Side-chain swaps in a minibinder against a bacterial DUF4935 protein

A phenylalanine on one of the target's helices marks this site, offering its ring to several binder side chains at once. Around it lie other hydrophobic residues and a number of charged ones. The target is a bacterial DUF4935 domain-containing protein, possibly just one domain of it, and the binder is an 87-residue helical miniprotein. Every structure and every effect on binding described here is a computer prediction, with nothing measured.

Target sequence: MTRIICDTMIWYELSKNTIQVPDPNQYTLVCTKLSLMELAFSPNNLIKLAEVQAAIREIVKVKPQIILHYPWDHATSLIDKDFESAFKIEEDFTMGFLRVLLNHPKEGLISNSFKDKLENIASIRRKNFGEWAHFLNDLNNLDNDVKRALKKYSDATRHLLDFKKWFIHKLNERELGTYSVDTFPWEQFEFYTSIGASYMRKMMFSRMKADGNDENDLRNMIYAQPGDKYWTLEKRWNNLAKEAKMTKYLYQHNE

Starting binder: MLTSKEVLETLKSLEKQTSDKEFLGDAKFVLVYMAVAEEELKENGFKEGLSFPIFVIRARIEDVKKVNPKVAEELKKKLDKIMKKYF

Structure prediction before any mutation:
């Protein structure tokens, strides 16, 4: 059974019947922690609660595989069979909160205190990702002489190494183990590291602008292992996968 | 604060000293990343979103150190000044 790792938009579009659940004899859908977090704490809860509820209902109806681990914890669980997440209680809370949202009777009944909490969470997430995007966009806006000088010595292999070192750094920083770049089983994370490297090169040297959600969208790719498919409707990510020669990971609905 | 002119002057000086492409590439990335990061810290107070760029700066300084410890120490001193001033 081939797994299809879904981005968040897939659940919205399935709920609208604009795309169809793949053949269950061939495929199993996967709903990731990041998609659950986006549904749980999206500004859409303030404006479009009915659409969020429909997406959650679709998840309940489809009964996908649920991955409750954050991306770094998920990665560790694949390589350390004795791994136990420090976030188990928070993982259970996420599912409970989604059930509360599903049963909320009307958009207008969300309290001002709850709205303020959602806006604060969204603001913090937007700030953190926006700072990264702003840095990348400033790199892209550098003086042409500086950009040409930088491009002369840039290649995709170097960016891939940057992402591998960062990946190890995040695992070690979170005390998920002691790993090294040289011995880590990188074949398990080929999709994430290859797309990430292509993304960095493209942001620095093309007219593609970084978006504040880009880091989170990239982190969602950590959930895709060899043999999995990744389902996104965003042409930008599909094009980056093509450029990185990672189309074997892409799920193409109805061709 | 590093300016675009200072970055270009430093890069030209390093290019006169060596033709080692990997060393020059690492040094250029460090100088450019530091200049942009310092501007973001100064003008916008952005700290959390800079964790990846700062990490890349540190990692590439270590690669520079393997080839030219003196240049790596100079780059590290510049980074340390930025970190002390804004963090």
């Amino acid at each position: 059974m081939t797994r299809i790792i879904c981005d968040t938009m897939i659940w919205y579009e399935l709920s609208k019947n604009t795309i169809q659940v793949p053949d269950p004899n061939q495929y199993t859908l996967v709903c990731t922690k990041l998609s659950l977090m986006e549904l749980a704490f999206s500004p859409n809860n303030l404006i479009k609660l009915a659409e969020v509820q429909a997406a959650i209902r679709e998840i309940v109806k489809v009964k996908p595989q649920i991955i409750l681990h954050y991306p770094w914890d998920h990665a560790t669980s694949l390589i350390d069979k004795d791994f136990e997440s420090a976030f188990k209680i928070e993982e259970d809370f996420t599912m409970g909160f989604l059930r509360v949202l599903l049963n909320h009777p009307k958009e207008g009944l969300i309290s001002n205190s709850f709205k303020d909490k959602l806006e604060n969470i969204a603001s913090i997430r937007r700030k953190n990702f926006g700072e990264w995007a702003h840095f990348l966009n400033d790199l892209n806006n550098l003086d042409n002489d500086v950009k040409r000088a930088l491009k002369k010595y840039s290649d995709a292999t170097r960016h891939l190494l940057d992402f591998k070192k960062w990946f190890i750094h995040k695992l070690n920083e979170r005390e998920l183990g002691t790993y090294s770049v040289d011995t880590f089983p990188w074949e398990q994370f080929e999709f994430y590291t290859s797309i990430g490297a292509s993304y960095m090169r493209k942001m620095m040297f093309s007219r593609m602008k970084a978006d504040g959600n880009d880091e989170n969208d990239l982190r969602n790719m950590i959930y895709a292992q060899p043999g999995d498919k990744y389902w996104t409707l965003e042409k930008r990510w599909n094009n980056l996968a093509k450029e990185a020669k990672m189309t074997k990971y892409l799920y193409q609905h109805n061709e | 604060m590093l300016t675009s002119k200072e970055v270009l002057e430093t890069l030209k000086s390093l290019e006169k000293q060596t033709s080692d492409k990997e060393f020059l590439g690492d040094a250029k990335f460090v100088l450019v990343y530091m200049a942009v990061a310092e501007e973001e810290l100064k003008e916008n107070g952005f700290k959390e979103g800079l964790s990846f760029p700062i990490f890349v700066i540190r990692a590439r300084i270590e690669d520079v150190k393997k080839v030219n410890p003196k240049v790596a120490e100079e780059l590290k001193k510049k980074l340390d000044k930025i970190m002390k001033k804004y963090f």

The phenylalanine is target Phe135, which meets the binder's second and third helices. Each mutant is compared with the parent sequence, meaning the best design so far, and every swap is in the binder.

Q: Gly25, in binder helix 2, only grazes target Tyr153. What does G25Y do?

A: It brings a large predicted loss, and the parent sequence stays. The mutant cannot be placed reliably on the target, so there are no new contacts to read. Possibly the helix lies too close to the target here to admit a tyrosine ring.

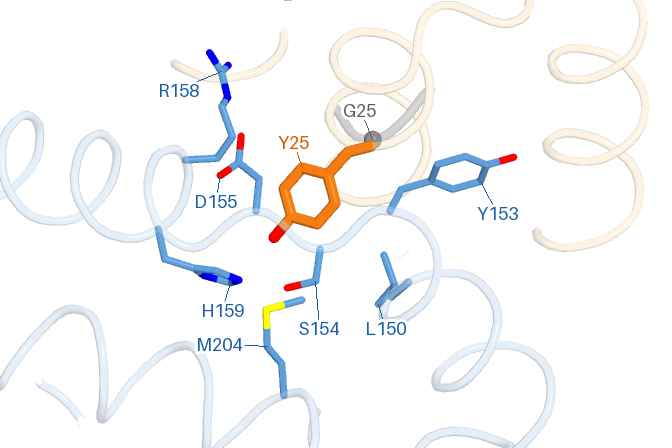
G25Y near target Leu150, Tyr153 and Arg158, with the old residue in gray, the new in orange and the target's residues in blue. Here and below, any dashes link polar atoms that lie close in one sampled model; only those that persist from model to model count as bonds in the text.

Q: In binder helix 2, Lys21 rests against target Tyr153, and Phe29 against target Leu150 and Met204. How do K21R and F29M fare together?

A: The result is a predicted gain, and both swaps enter the parent sequence. Arg21 stays against Tyr153 and adds a hydrogen bond to the backbone of target Lys152, while Met29 keeps the ring's partners. Elsewhere, binder Arg60 stops leaning on target Arg158. The new bond could help, as could the fit of a flexible methionine, but this mutant alone cannot separate them.

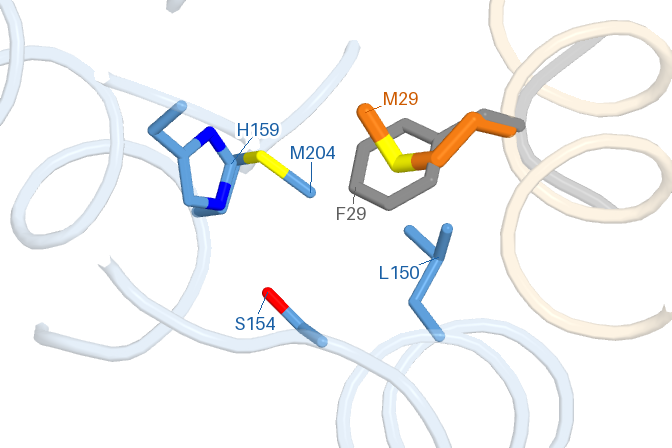
F29M beside target Leu150, His159 and Met204.

Q: Glu40, in binder helix 2, lies against target His134 and Phe135, close to the like charge of target Asp138. What follows from E40F?

A: A predicted loss follows, so glutamate stays. Phe40 touches the same two rings and removes the charge repulsion, so the contacts do not explain the result. The position may be exposed enough to prefer a polar side chain.

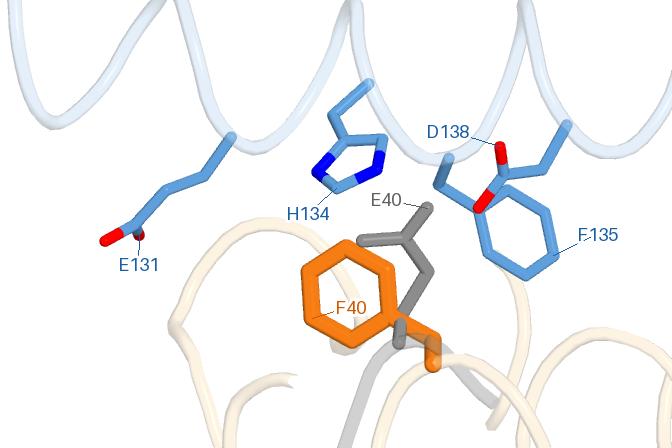
E40F with target His134, Phe135 and Asp138.

Q: Ser4, in binder helix 1, just brushes target Asp143 and Val146. What happens with S4Q?

A: This mutant shows a predicted gain and becomes the parent sequence. Gln4 settles against target Leu142, Asp143 and Val146 and hydrogen-bonds to the Asp143 backbone. Its extra length probably lets it engage a target loop that serine can scarcely reach.

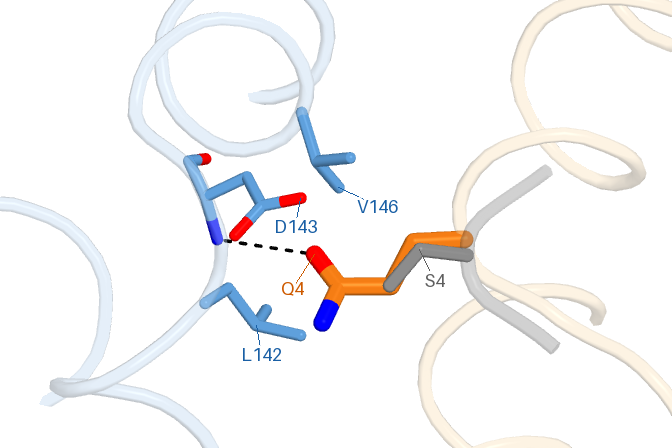
S4Q next to target Leu142, Asp143 and Val146.

Q: In binder helix 3, Pro53 sits on target Phe135, and Phe55 lies along target Lys165, Trp166 and His169. What comes of P53Y with F55Q?

A: The predicted loss is large, and neither swap is kept. No trustworthy arrangement of the complex emerges. Tyrosine may crowd Phe135 where compact proline fits, and glutamine may give up useful aromatic surface. Either or both could be responsible.

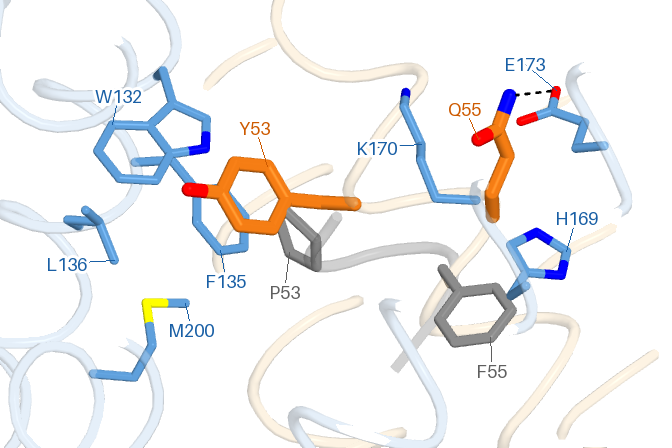
P53Y and F55Q among target Trp132, Phe135, His169 and Met200.

Q: Val32, in binder helix 2, contacts target Leu150. How does V32R compare?

A: It gives a large predicted loss and is dropped. The binder is modelled in a different position, where Arg32 has no lasting contact with the target. A long, charged side chain probably cannot fit the hydrophobic space that valine fills.

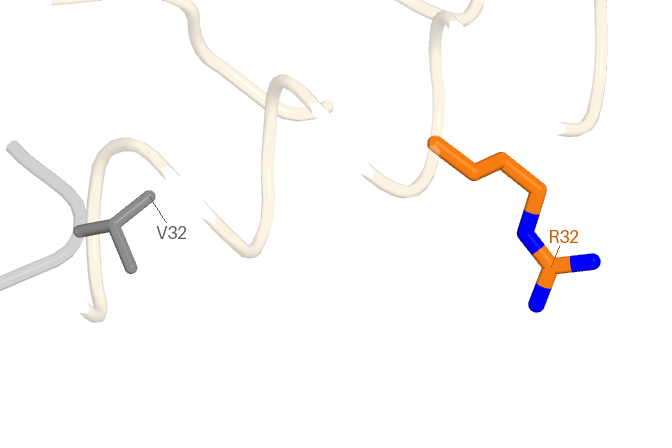
V32R, with the old binder laid onto the new pose and no target residue near enough to draw.

Q: Binder Arg21 touches target Tyr153 and hydrogen-bonds to the backbone of target Lys152. What does going back to lysine, R21K, do?

A: Predicted binding is essentially unchanged, and the parent sequence keeps arginine. Lys21 retains the Tyr153 contact without the hydrogen bond. That bond therefore seems to count for little, which points to F29M as the likelier source of the earlier paired gain.

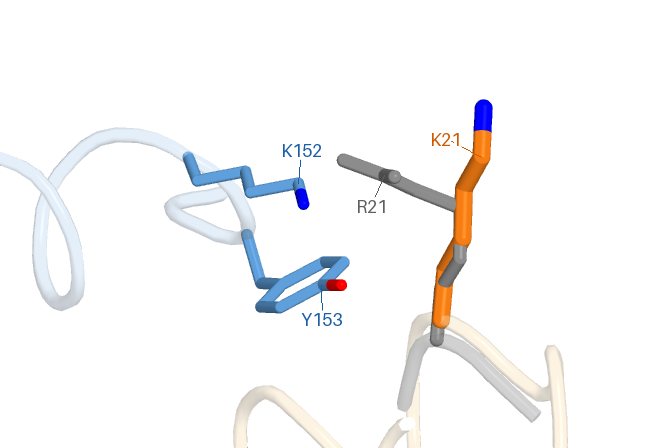
R21K beside target Lys152 and Tyr153.

Q: In binder helix 2, Lys28 lies over target Ala149 and Leu150, while Glu39 has no consistent target partner. What is the effect of K28L with E39K?

A: Together they yield a predicted gain, and both are carried forward. Leu28 covers the same two residues, and Lys39 forms a salt bridge with target Asp138. Leucine plausibly suits that nonpolar patch better, and lysine complements the nearby acid, but the share of each is unknown.

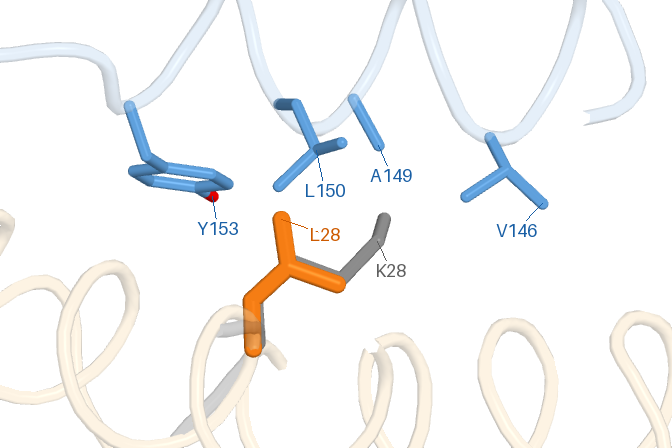
K28L with target Val146, Ala149, Leu150 and Tyr153.

Q: In binder helix 1, Leu11 leans on target Tyr153, while Glu15 hydrogen-bonds to that tyrosine and forms a salt bridge with target Lys152. What about L11V with E15V?

A: This pair is set aside after a large predicted loss. Val11 hardly reaches Tyr153, and Val15 touches it but makes neither polar link. Binder Arg21 also loses contact with the ring. A looser hold around Tyr153 is a likely cause, and valine's modest tendency to form helices may add to it, though neither swap is tested alone.

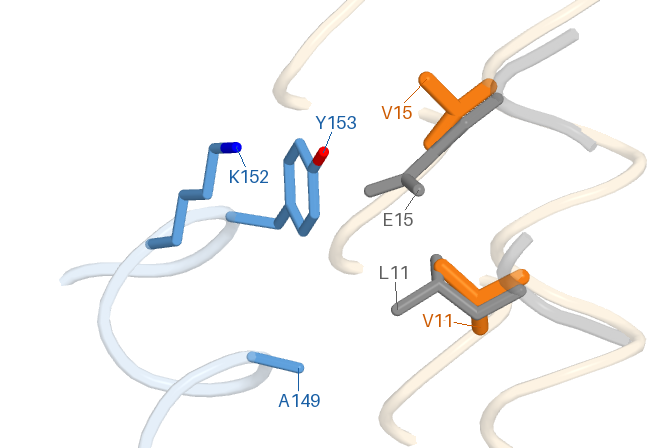
L11V and E15V near target Ala149, Lys152 and Tyr153.

Q: Phe46, in a binder loop, touches target Glu131 and His134. Glu48, in helix 3, touches target Asn128 and bonds to Glu131 through its own backbone. How do F46Y and E48S perform?

A: The prediction stays about level, and the parent sequence stands. Tyr46 keeps the same neighbours. Ser48 preserves the backbone bond and adds hydrogen bonds to Asn128 and Glu131, which perhaps merely replace bonds to water.

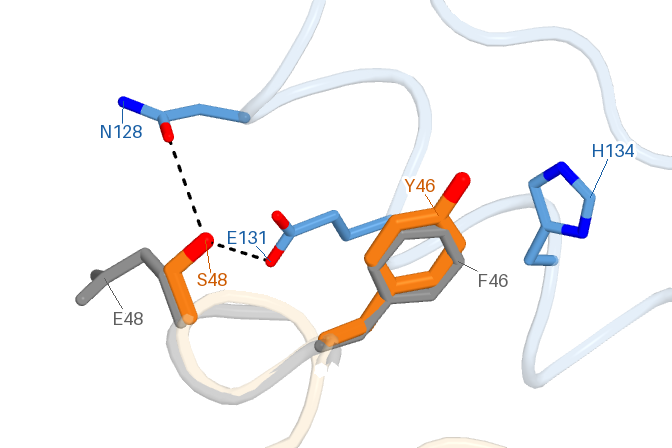
F46Y and E48S with target Asn128, Glu131 and His134.

Q: Binder Glu48 meets target Asn128 and Glu131, and Asp63, further along helix 3, forms salt bridges with target Arg158 and Lys165. What if E48S is paired with D63E?

A: Neither a gain nor a loss is predicted, and the swaps are not adopted. Ser48 again adds its hydrogen bonds, and Glu63 holds both bridges. Elsewhere, binder Met29 reaches target His159, and binder Glu22 comes near the like charge of target Asp155. Either acid appears to serve at position 63.

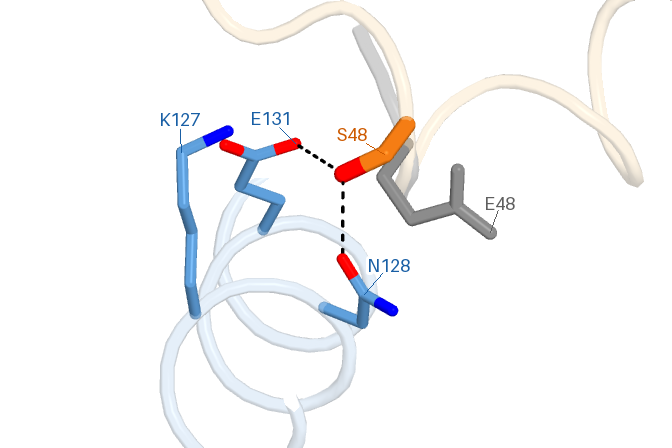
E48S beside target Lys127, Asn128 and Glu131.

Q: In binder helix 3, Phe52 nestles among target Phe163, Trp166 and Met200, and Asp63 pairs with target Arg158 and Lys165. What do F52M and D63S do?

A: They leave predicted binding much as it is, so the parent sequence remains. Met52 keeps Phe163 and Trp166 and trades Met200 for target Trp132. Ser63 replaces the bridges with a hydrogen bond to Arg158, and binder Met29 picks up target His159. Methionine seems an adequate hydrophobic filler and the bridges dispensable, unless opposing effects cancel.

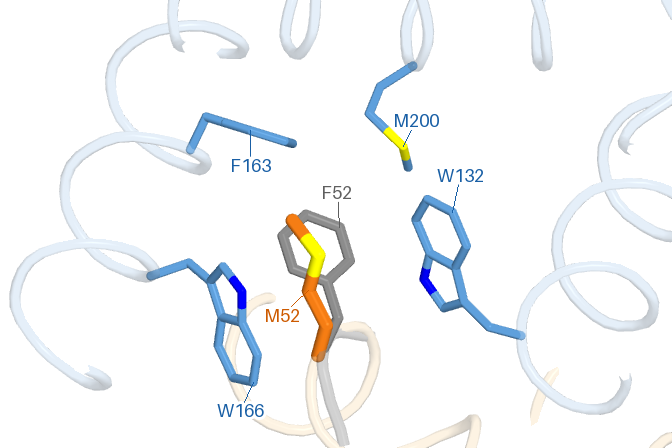
F52M among target Trp132, Phe163, Trp166 and Met200.

Q: Met34, in binder helix 2, makes no regular target contact, and Gly49, in helix 3, hydrogen-bonds through its backbone to target Glu131. How does M34L with G49P turn out?

A: There is no clear predicted change, and neither swap is retained. Leu34 likewise finds no partner. Pro49 rests on target Glu131 and Trp132, but the backbone bonds from binder residues 47, 48 and 49 to Glu131 disappear, while binder Tyr33 gains contact with target Met204. Proline has no backbone hydrogen to donate, and the added packing may offset the missing bonds.

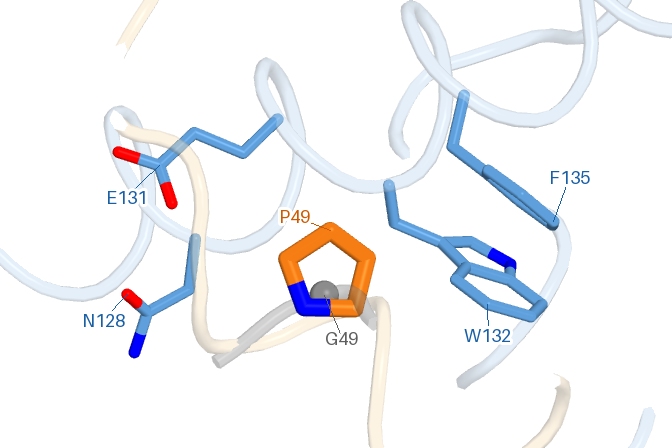
G49P near target Asn128, Glu131, Trp132 and Phe135.

Q: Binder Arg21 engages target Lys152 and Tyr153, and binder Phe46 lies against target Glu131 and His134. What results from combining R21K and F46Y?

A: The mutant is predicted to roughly match the parent sequence, which is kept. Lys21 gives up the bond to Lys152 but still meets Tyr153, and Tyr46 makes the same contacts as phenylalanine. Both swaps are conservative, which probably explains their tolerance here and earlier.

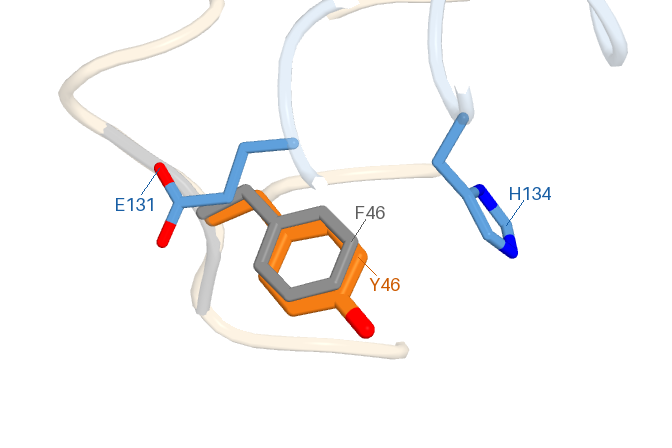
F46Y beside target Glu131 and His134.

Q: Leu28, in binder helix 2, covers target Ala149 and Leu150. What does L28F change?

A: Predicted binding holds about steady, and leucine stays. Phe28 covers the same pair, suggesting that this patch accepts a larger hydrophobic side chain but has nothing more to offer it.

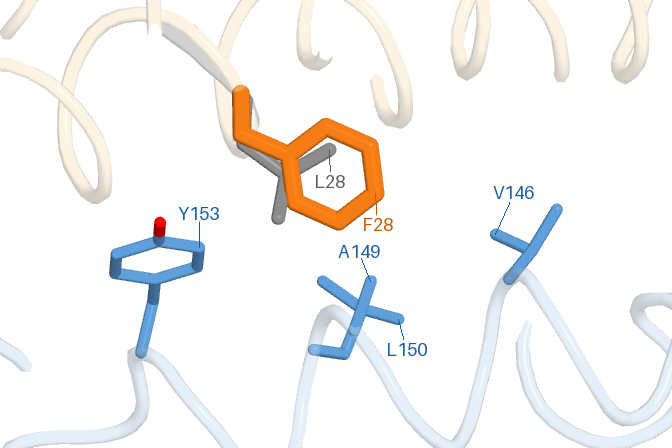
L28F with target Val146, Ala149, Leu150 and Tyr153.

The best design overall carries S4Q, K21R, K28L, F29M and E39K. It shows a large predicted gain over the start, and its interface is modelled with confidence.

Final binder: MLTQKEVLETLKSLEKQTSDREFLGDALMVLVYMAVAEKELKENGFKEGLSFPIFVIRARIEDVKKVNPKVAEELKKKLDKIMKKYF

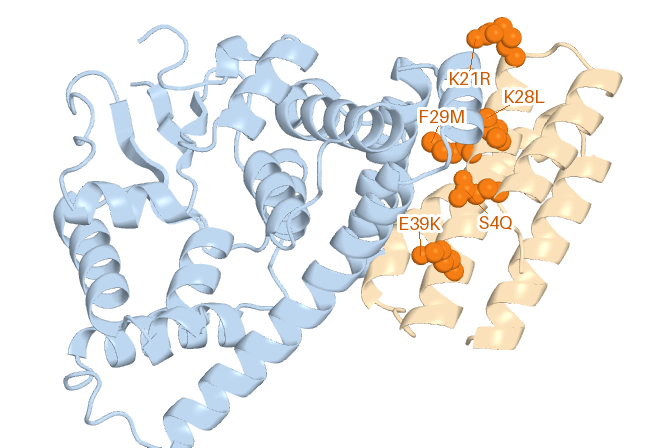
The whole final complex, with the target in pale blue, the binder in pale orange and the side chains that differ from the start as orange spheres.

The predictions favor a hydrophobic middle with closely fitted side chains. Binder Tyr33, Val36, Leu50 and Pro53 gather around target Phe135, while binder Phe52 and Phe55 meet the region around target Trp166. Binder Leu28, Met29 and Val32 cover target Ala149, Leu150 and Met204. Leucine or phenylalanine serves at 28, and methionine seems preferable to phenylalanine at 29.

Around that middle, they favor polar side chains that reach a partner: binder Gln4 at the backbone of target Asp143, Glu40 at target His134, and Glu15, alongside hydrophobic Leu11, at target Tyr153. Binder Lys39 opposite target Asp138 also belongs to a favored pair of swaps. Binder positions 21, 46, 48 and 63 look permissive, and extra hydrogen bonds at 21 and 48 bring no evident predicted gain.

The predictions argue against a bulky ring at binder position 25, arginine at 32 and phenylalanine at 40. They also disfavor shortening both 11 and 15 to valine, and combining tyrosine at 53 with glutamine at 55.